# Editing a minibinder against chloramphenicol acetyltransferase

The starting design is a 70-residue minibinder that lays its first two strands against bacterial chloramphenicol acetyltransferase. All structures and binding effects here are computed, and only experiments could confirm them.

Target: MGDHSTRAVWESGIFGEVDKLIIGKFCSIASGATFMLAGNQGHRHDWVSSFPFDVSRFGDKVKSGFERAGDTVIGNDVWIGSECVIMPGVKIGDGAVIGARTVVTKDVDPYSVVVGNPGQAIKKRFTEMQIEMLLEMKWWDWSIEILQENMDLMCSADIEALFERFRYFEK

Starting design: MEEITIEVKSGRRVPVKVDMVDDDEIEVKVNDHVIVVPLDDDDDGEVEAVMRIVDDDDGGKIEVVVRVKR

Predicted structure:
């Protein structure tokens, strides 16, 4: 459950926000990356007007257009390049790479490489089978000792060899 | 490595700038105010850092809570 005192404040001021930015393990975030939180701030592109009349001089008994985007979630092993902008509520999957100065406007699948404004996936880092192996291993949850023992493969392209080791030391 | 949660309580959209330099710390910047939180300080500790900002033009208050879970 969320913080009850925080919820009470935001219920009285509907432009308040309790959406979280969550960043998983082993992420690299370069300088100037900006995460835009707080949803649409009352601006509705799907209403007759996008102007937020409720927070203006017209505000008495005016319907608010505010809508939260939800939590912004960055997975594990994500690399976000310099000066990227992450729009509210976006989910960036494990192992994704976001090129410098990308504006991420929608969710990013695991192990995708995304560039541009608006951000577009231009490729996957690995084959579907390799991605499945990485997502099963979840090496970001391994102990420090296990990671150190396998650093030779962590610092290589050989996902299959790492996966074979993983099968034995899990049990 | 660490899972990081940043909560921002504000009456408006709040750009949050994040820089994770050398895996030793996270720098979180909101409206030119900066909080720096160490990442590798403890084995099992959870770190919580709080930054409270008063926006001078409209009297708005911004509270930023950074939690780092090892």
């Amino acid at each position: 459950m969320g913080d009850h005192s925080t919820r009470a404040v935001w219920e009285s001021g509907i432009f308040g926000e309790v959406d979280k930015l969550i960043i998983g393990k082993f992420c690299s975030i370069a300088s100037g990356a900006t995460f835009m939180l707080a949803g649409n701030q009352g601006h509705r592109h799907d209403w007759v007007s996008s102007f937020p009349f409720d927070v203006s001089r017209f505000g008495d008994k005016v319907k608010s257009g505010f809508e939260r985007a939800g939590d912004t979630v960055i997975g594990n092993d994500v690399w976000i390049g310099s000066e990227c902008v992450i729009m509210p509520g976006v989910k960036i999957g494990d192992g994704a790479v976001i090129g410098a100065r990308t504006v991420v406007t929608k969710d990013v699948d695991p192990y995708s490489v995304v560039v541009g404004n608006p951000g577009q996936a231009i490729k996957k880092r690995f084959t579907e089978m390799q991605i499945e192996m990485l997502l099963e291993m979840k090496w970001w949850d391994w102990s420090i000792e296990i990671l150190q023992e396998n650093m030779d493969l962590m610092c290589s392209a050989d996902i299959e060899a790492l996966f074979e080791r993983f099968r034995y030391f899990e049990k | 490595m660490e899972e990081i949660t940043i909560e921002v309580k504000s009456g408006r959209r709040v750009p949050v700038k994040v820089d994770m330099v050398d895996d030793d710390e996270i720098e979180v910047k909101v409206n030119d105010h900066v909080i720096v939180v160490p990442l590798d300080d403890d084995d099992d500790g959870e770190v919580e850092a709080v930054m409270r900002i008063v926006d001078d033009d409209d009297g708005g208050k911004i509270e930023v809570v950074v939690r780092v879970k090892r």

Binder Ile4 and Ile6 form backbone hydrogen bonds with target Ile23 and Leu21, while binder Val16, Val18 and Met20 pair with target Phe35, Ala33 and Ile29. Each candidate edits the parent sequence, the best design so far, which changes only when a candidate outperforms it. Edited positions are always the binder's.

## Isoleucine 4 to valine, methionine 20 to glycine

Would this candidate bind better or worse than the parent sequence?

Result: Worse, by prediction. Val4 keeps its backbone bond, but Gly20 loses methionine's packing against target Cys27 and Ile29 and its backbone bond to Ile29. Losing that hydrophobic anchor may be the cost, though Val4 could contribute.

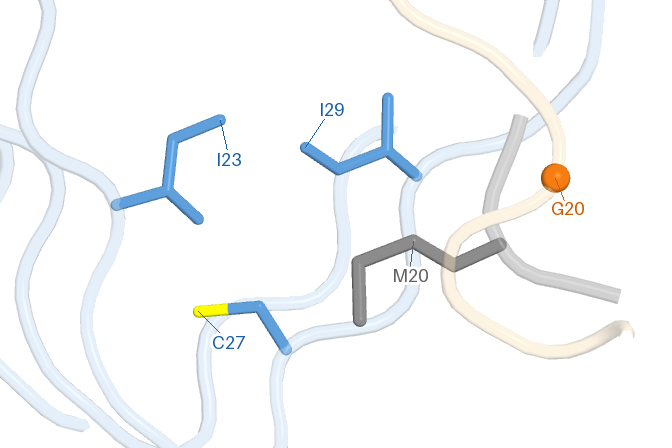
Methionine 20 to glycine near target Ile23, Cys27 and Ile29, with the old side chain gray, the new orange and target residues blue. In every panel, a dashed line is a polar contact in that particular model; the description keeps to bonds found in a majority of the models.

## Serine 10 to arginine, lysine 17 to valine

Up, down or flat: predicted binding after these edits?

Result: Down. In the parent, Ser10 shares a backbone bond with target Gly16 and Lys17 rests on target Thr34. The candidate cannot be placed reliably, so contacts offer no explanation.

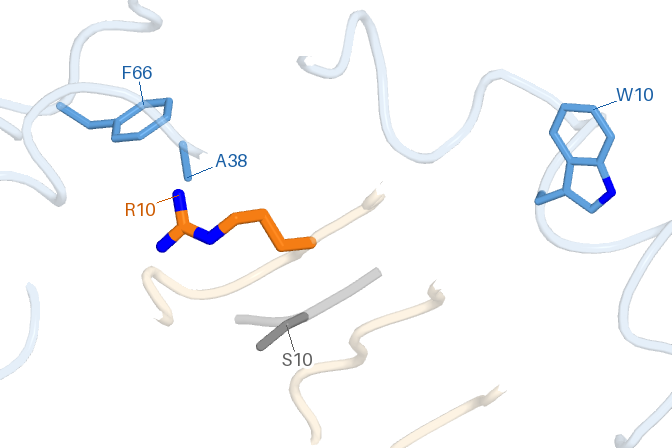
Serine 10 to arginine, with target Trp10, Ala38 and Phe66.

## Valine 8 to methionine, serine 10 to leucine

Briefly, what do these edits do to modelled binding?

Result: They impair it. Val8 originally sits against target Leu37. Both replacements are larger and might crowd the interface, but the new arrangement is too uncertain to tell.

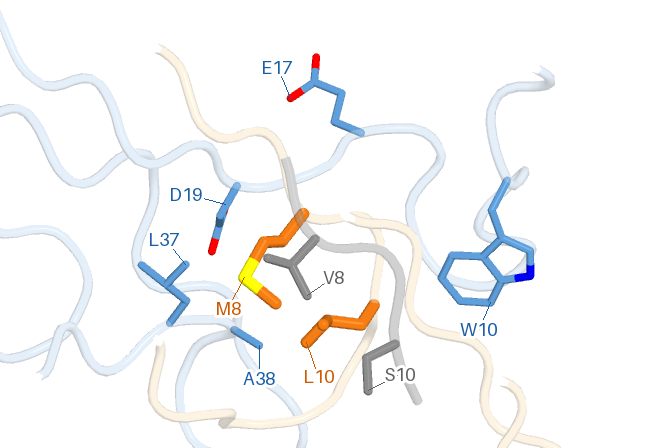
Serine 10 to leucine and valine 8 to methionine, with target Trp10, Asp19 and Leu37.

## Valine 8 to alanine, lysine 17 to asparagine

Good idea or bad idea for binding?

Result: Bad idea; predicted binding drops sharply. No dependable structure emerges. Alanine offers target Leu37 less surface, and asparagine generally suits strands poorly, so either might contribute.

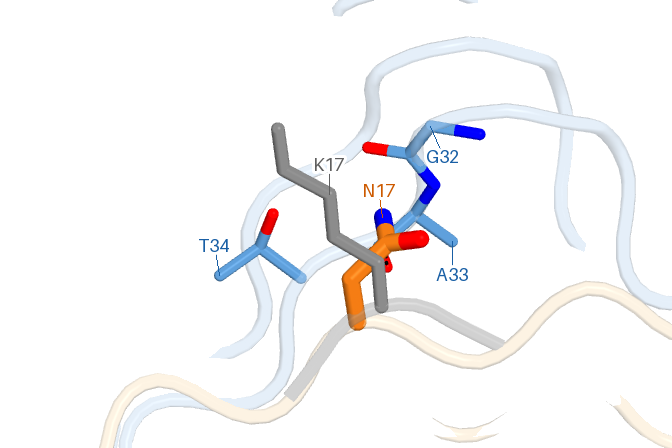
Lysine 17 to asparagine, with target Gly32, Ala33 and Thr34.

## Glycine 11 to asparagine, arginine 13 to glutamine, glutamate 48 to asparagine

Should this candidate bind better or worse than its parent?

Result: Better, by prediction, and all three edits carry forward. Gln13 retains arginine's packing on target Met36 and Gln41, and trades a hydrogen bond with Gln41 for one to the target's Gly39 backbone. Its shorter, neutral amide may suit this loop, although the edit is not isolated. Asn11 only grazes target Phe66, and position 48 makes no lasting contact.

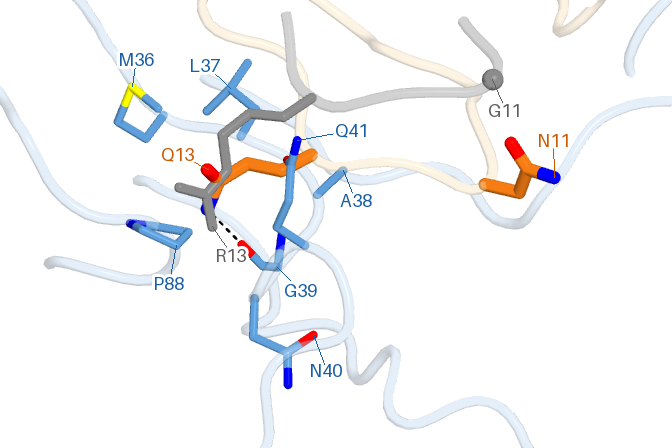
Arginine 13 to glutamine and glycine 11 to asparagine, with target Met36, Gly39 and Gln41.

## Glutamate 2 to leucine, serine 10 to alanine

Does computed binding go up, down or stay flat?

Result: Up, and this becomes the parent sequence. Both positions touch the target only lightly, before and after. Elsewhere, binder Lys9 gains a hydrogen bond to the backbone of target Phe15 and binder Glu63 settles against that residue, while binder Val18 and Asp19 lose bonds to target Ala33 and Ser31. The benefit may be indirect.

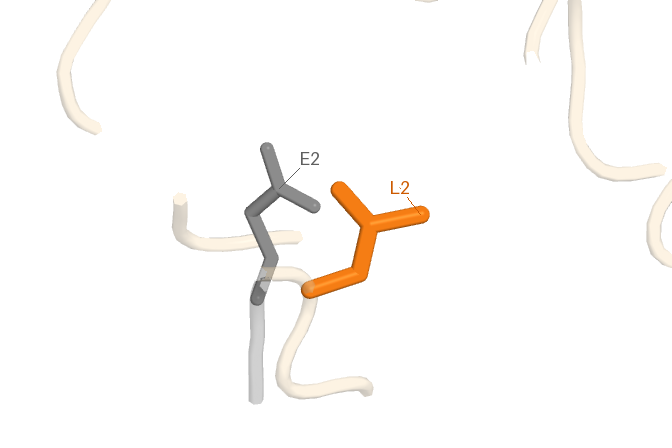
Glutamate 2 to leucine, with no target residue close enough to draw.

## Glutamate 3 to phenylalanine, proline 15 to aspartate, arginine 67 to lysine

In brief, how is predicted binding affected?

Result: It is impaired. Phe3 gains packing against target Ile22 and Gly24, but position 15 trades target Met36 for Thr34. The binder shifts and Gln13 loses its Gly39 bond. A charge may suit the nonpolar Met36 less than proline does. Position 67 stays out of steady contact.

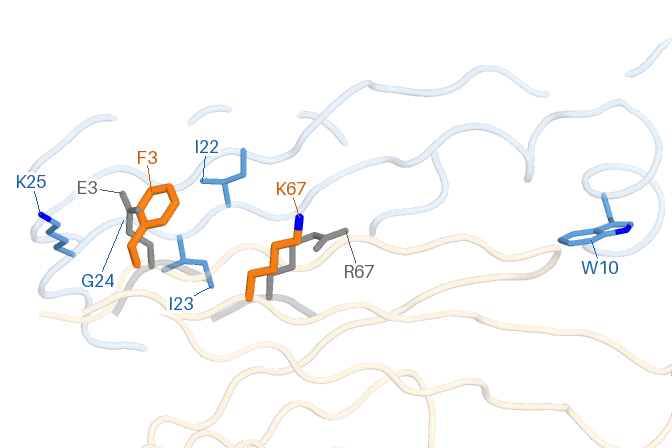
Glutamate 3 to phenylalanine and arginine 67 to lysine, with target Trp10, Ile22 and Gly24.

## Isoleucine 6 to valine, glutamate 63 to aspartate

Are these a good or bad idea for binding?

Result: Neither; modelled binding holds steady. Val6 preserves the backbone bond and packing with target Leu21, while position 63 moves from target Phe15 to Ile14. These conservative edits appear tolerated but are not kept.

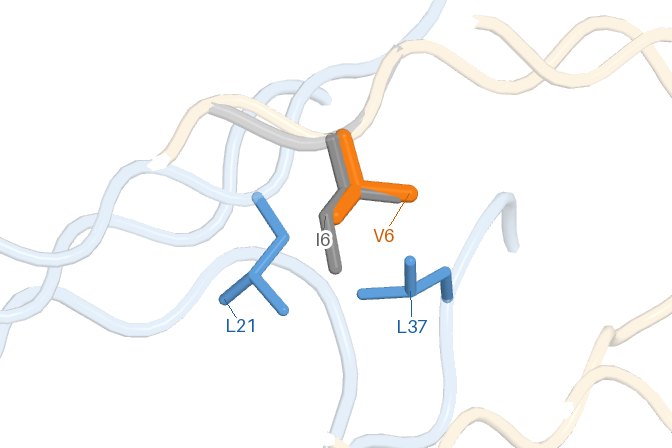
Isoleucine 6 to valine, with target Leu21 and Leu37.

## Isoleucine 6 to valine, glutamine 13 to phenylalanine, valine 34 to isoleucine

Would binding be better or worse than with the parent sequence?

Result: Far worse, by prediction. Phe13 reaches target Pro88, but the parent's bonds to target Gly39 and Asn40 vanish and the binder moves. Val6 is tolerated in the previous candidate and position 34 lacks steady contact, so suspicion falls on the ring, which cannot replace glutamine's hydrogen bonding.

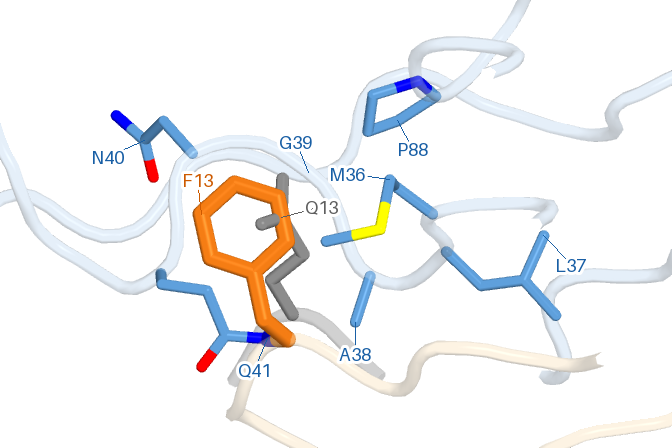
Glutamine 13 to phenylalanine, with target Gly39, Asn40 and Pro88.

## Alanine 10 to glutamate, valine 16 to alanine

Up, down or flat for expected binding?

Result: Far down. Ala16 still pairs with target Phe35 but loses valine's packing on Leu37, plausibly leaving a hydrophobic gap. Glu10 gains a backbone hydrogen bond to target Arg68, while the binder shifts and its Lys9 and Glu63 leave target Phe15. Either edit could be responsible.

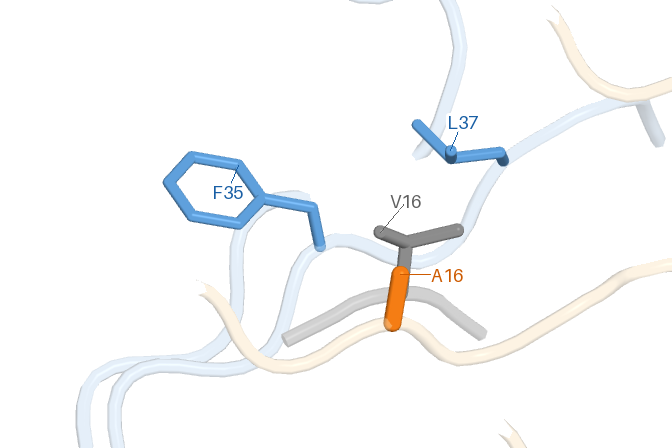
Valine 16 to alanine, with target Phe35 and Leu37.

## Isoleucine 4 to valine, lysine 9 to leucine

Briefly, what happens to predicted binding?

Result: It is badly impaired. Val4 keeps its backbone bond, but Leu9 abandons target Phe15 for Val18 as the binder repositions. Leucine's side chain cannot donate lysine's hydrogen bond, which may matter, though Val4 is not ruled out.

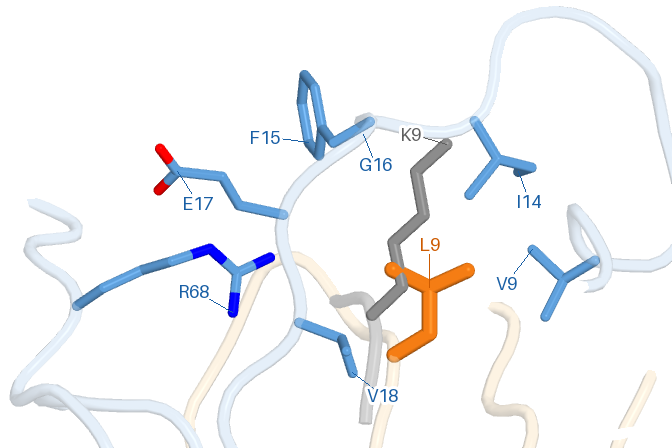
Lysine 9 to leucine, with target Phe15 and Val18.

## Methionine 1 to glutamate, glutamate 3 to lysine

Good or bad idea for computed binding?

Result: Neither; it holds steady. Glu1 rests on target Phe26 as methionine does, and position 3 still only skims the target. Binder Lys9 loses its hold on target Phe15, so that bond alone seems dispensable.

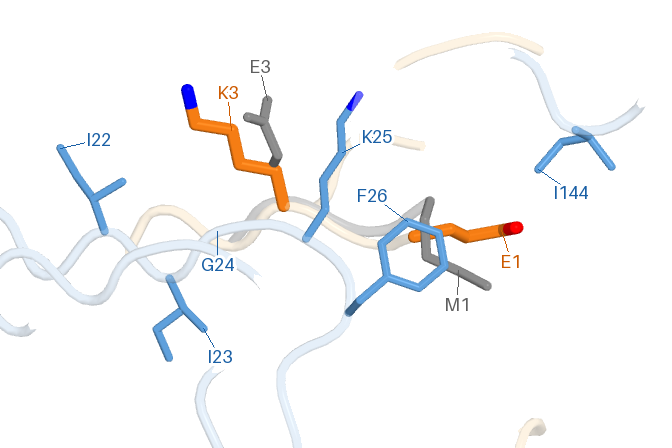
Methionine 1 to glutamate and glutamate 3 to lysine, with target Ile22, Gly24 and Phe26.

## Asparagine 11 to glycine, methionine 51 to leucine

Would this candidate bind better or worse than its parent?

Result: About the same, by prediction. Position 11 still grazes target Phe66, and Leu51 comes just within reach of target Ser5. Restoring glycine has no apparent cost, suggesting Asn11 contributes little.

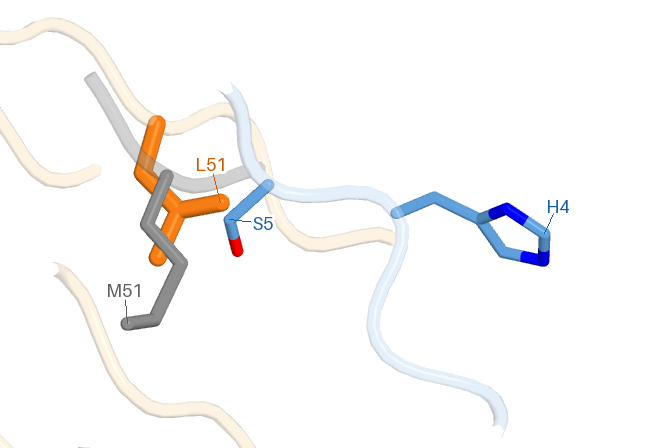
Methionine 51 to leucine, with target His4 and Ser5.

## Lysine 9 to leucine, valine 14 to phenylalanine

Is modelled binding up, down or flat?

Result: Steeply down. Phe14 retains the backbone bond to target Leu37. Leu9 contacts target Phe15 and Val18 without lysine's hydrogen bond, and the binder shifts. Both Leu9 candidates fare poorly, implicating leucine here, although neither isolates it.

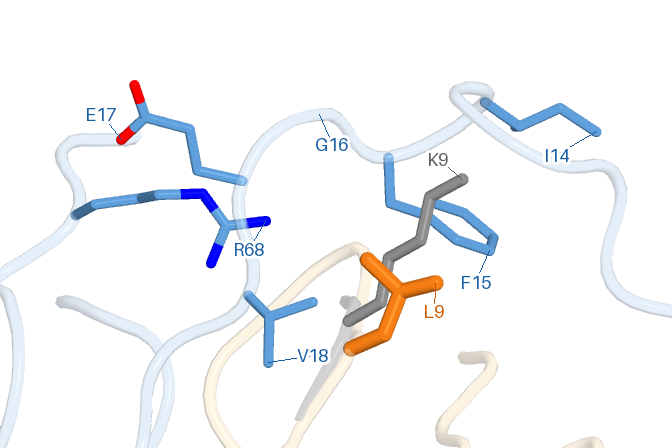
Lysine 9 to leucine, with target Ile14, Phe15 and Val18.

## Valine 50 to threonine, arginine 52 to tyrosine

In short, what is the predicted effect on binding?

Result: Essentially none. Position 50 has no lasting target contact, and Tyr52, like arginine, merely brushes target His4. Both seem peripheral.

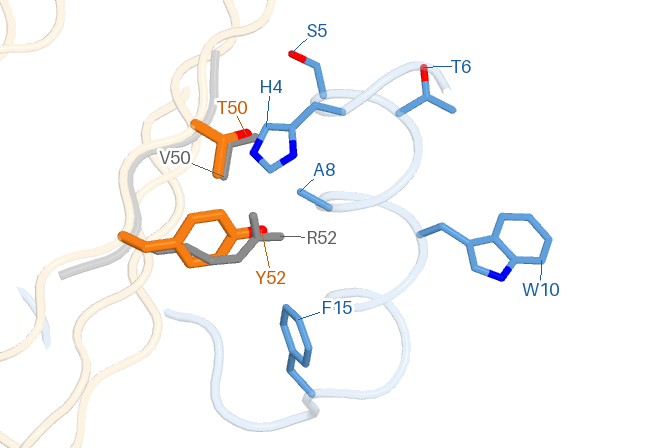
Arginine 52 to tyrosine and valine 50 to threonine, with target His4, Ala8 and Phe15.

## Glutamine 13 to histidine, methionine 51 to leucine, glutamate 63 to methionine

Is this a good or bad idea for binding?

Result: Bad; expected binding drops. His13 keeps the backbone bond to target Asn40 but loses Met36 and Gly39, while Met63 leaves target Phe15. Leu51 is tolerated earlier, so these losses are likelier causes. Histidine is polar, but its ring may lack glutamine's geometry.

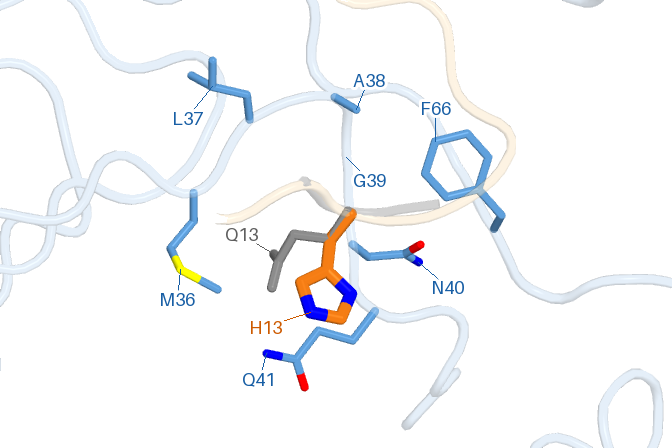
Glutamine 13 to histidine, with target Met36, Gly39 and Asn40.

## Isoleucine 4 to phenylalanine, glutamine 13 to valine

Should binding be better or worse than the parent's?

Result: Much worse, by prediction. Phe4 adds packing against target Ile23, but Val13 loses the bonds to target Gly39 and Asn40, and the binder moves. A short, nonpolar side chain probably suits this loop poorly, though Phe4 may share the blame.

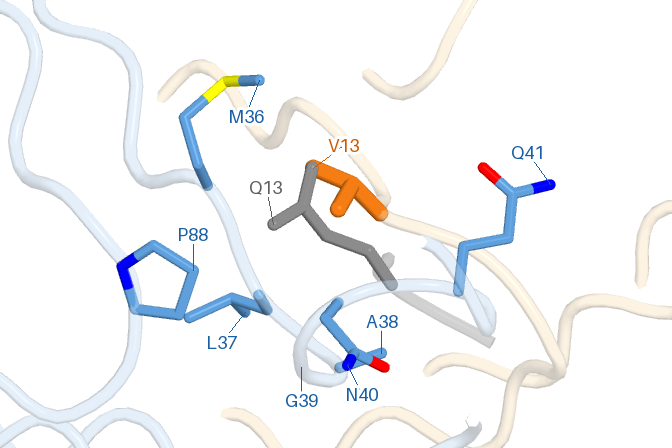
Glutamine 13 to valine, with target Met36, Gly39 and Asn40.

## Valine 54 to isoleucine, aspartate 56 to leucine

Up, down or flat: computed binding after this pair?

Result: Up, and both edits are kept. Neither position touches the target steadily, before or after, so contacts do not explain the gain. The more hydrophobic side chains might stabilize the binder's own strand.

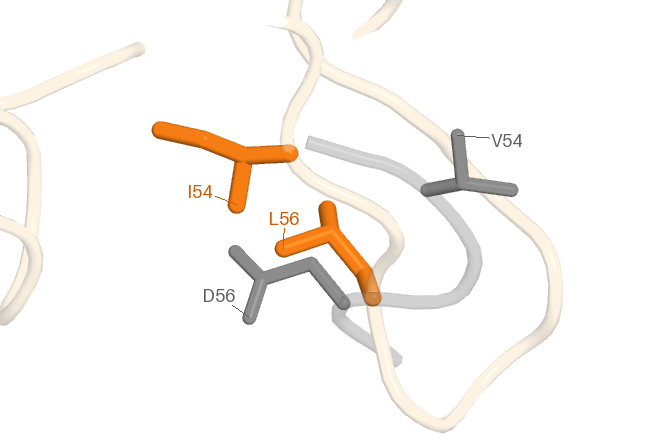
Valine 54 to isoleucine and aspartate 56 to leucine, with the old binder overlaid on the new pose and no target residue close enough to draw.

## What this target wants

The last candidate is the best overall, predicted to bind far better than the start through a confidently modelled interface. It carries Leu2, Ala10, Asn11, Gln13, Asn48, Ile54 and Leu56.

Final design: MLEITIEVKANRQVPVKVDMVDDDEIEVKVNDHVIVVPLDDDDDGEVNAVMRIIDLDDGGKIEVVVRVKR

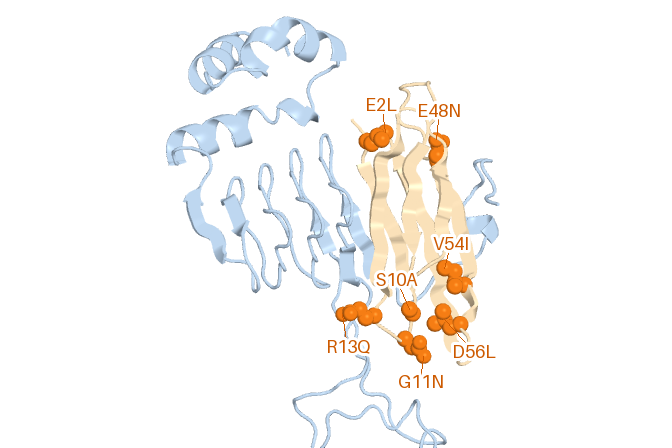
The final complex, with the target pale blue, the binder pale orange and side chains that differ from the start as orange spheres.

The predictions favor backbone pairing along two strands: binder Ile4, Ile6 and Val8 with target Ile23, Leu21 and Asp19, and binder Val14 and Val16 with target Leu37 and Phe35. Branched hydrophobic side chains suit this surface, notably isoleucine or valine at binder position 6 and valine at 8 and 16, both against target Leu37.

They also favor binder Gln13, whose amide reaches the target's Gly39 backbone, along with Pro15 against target Met36, Lys9 near target Phe15 and a small residue at position 10. Binder positions 1, 11, 50, 51 and 52 tolerate the edits tried.

Because edits come in groups, the cautions are inferences. The predictions argue against rings or valine at binder position 13, leucine at 9, alanine at 8 or 16, aspartate at 15, and bulky or charged residues at 10.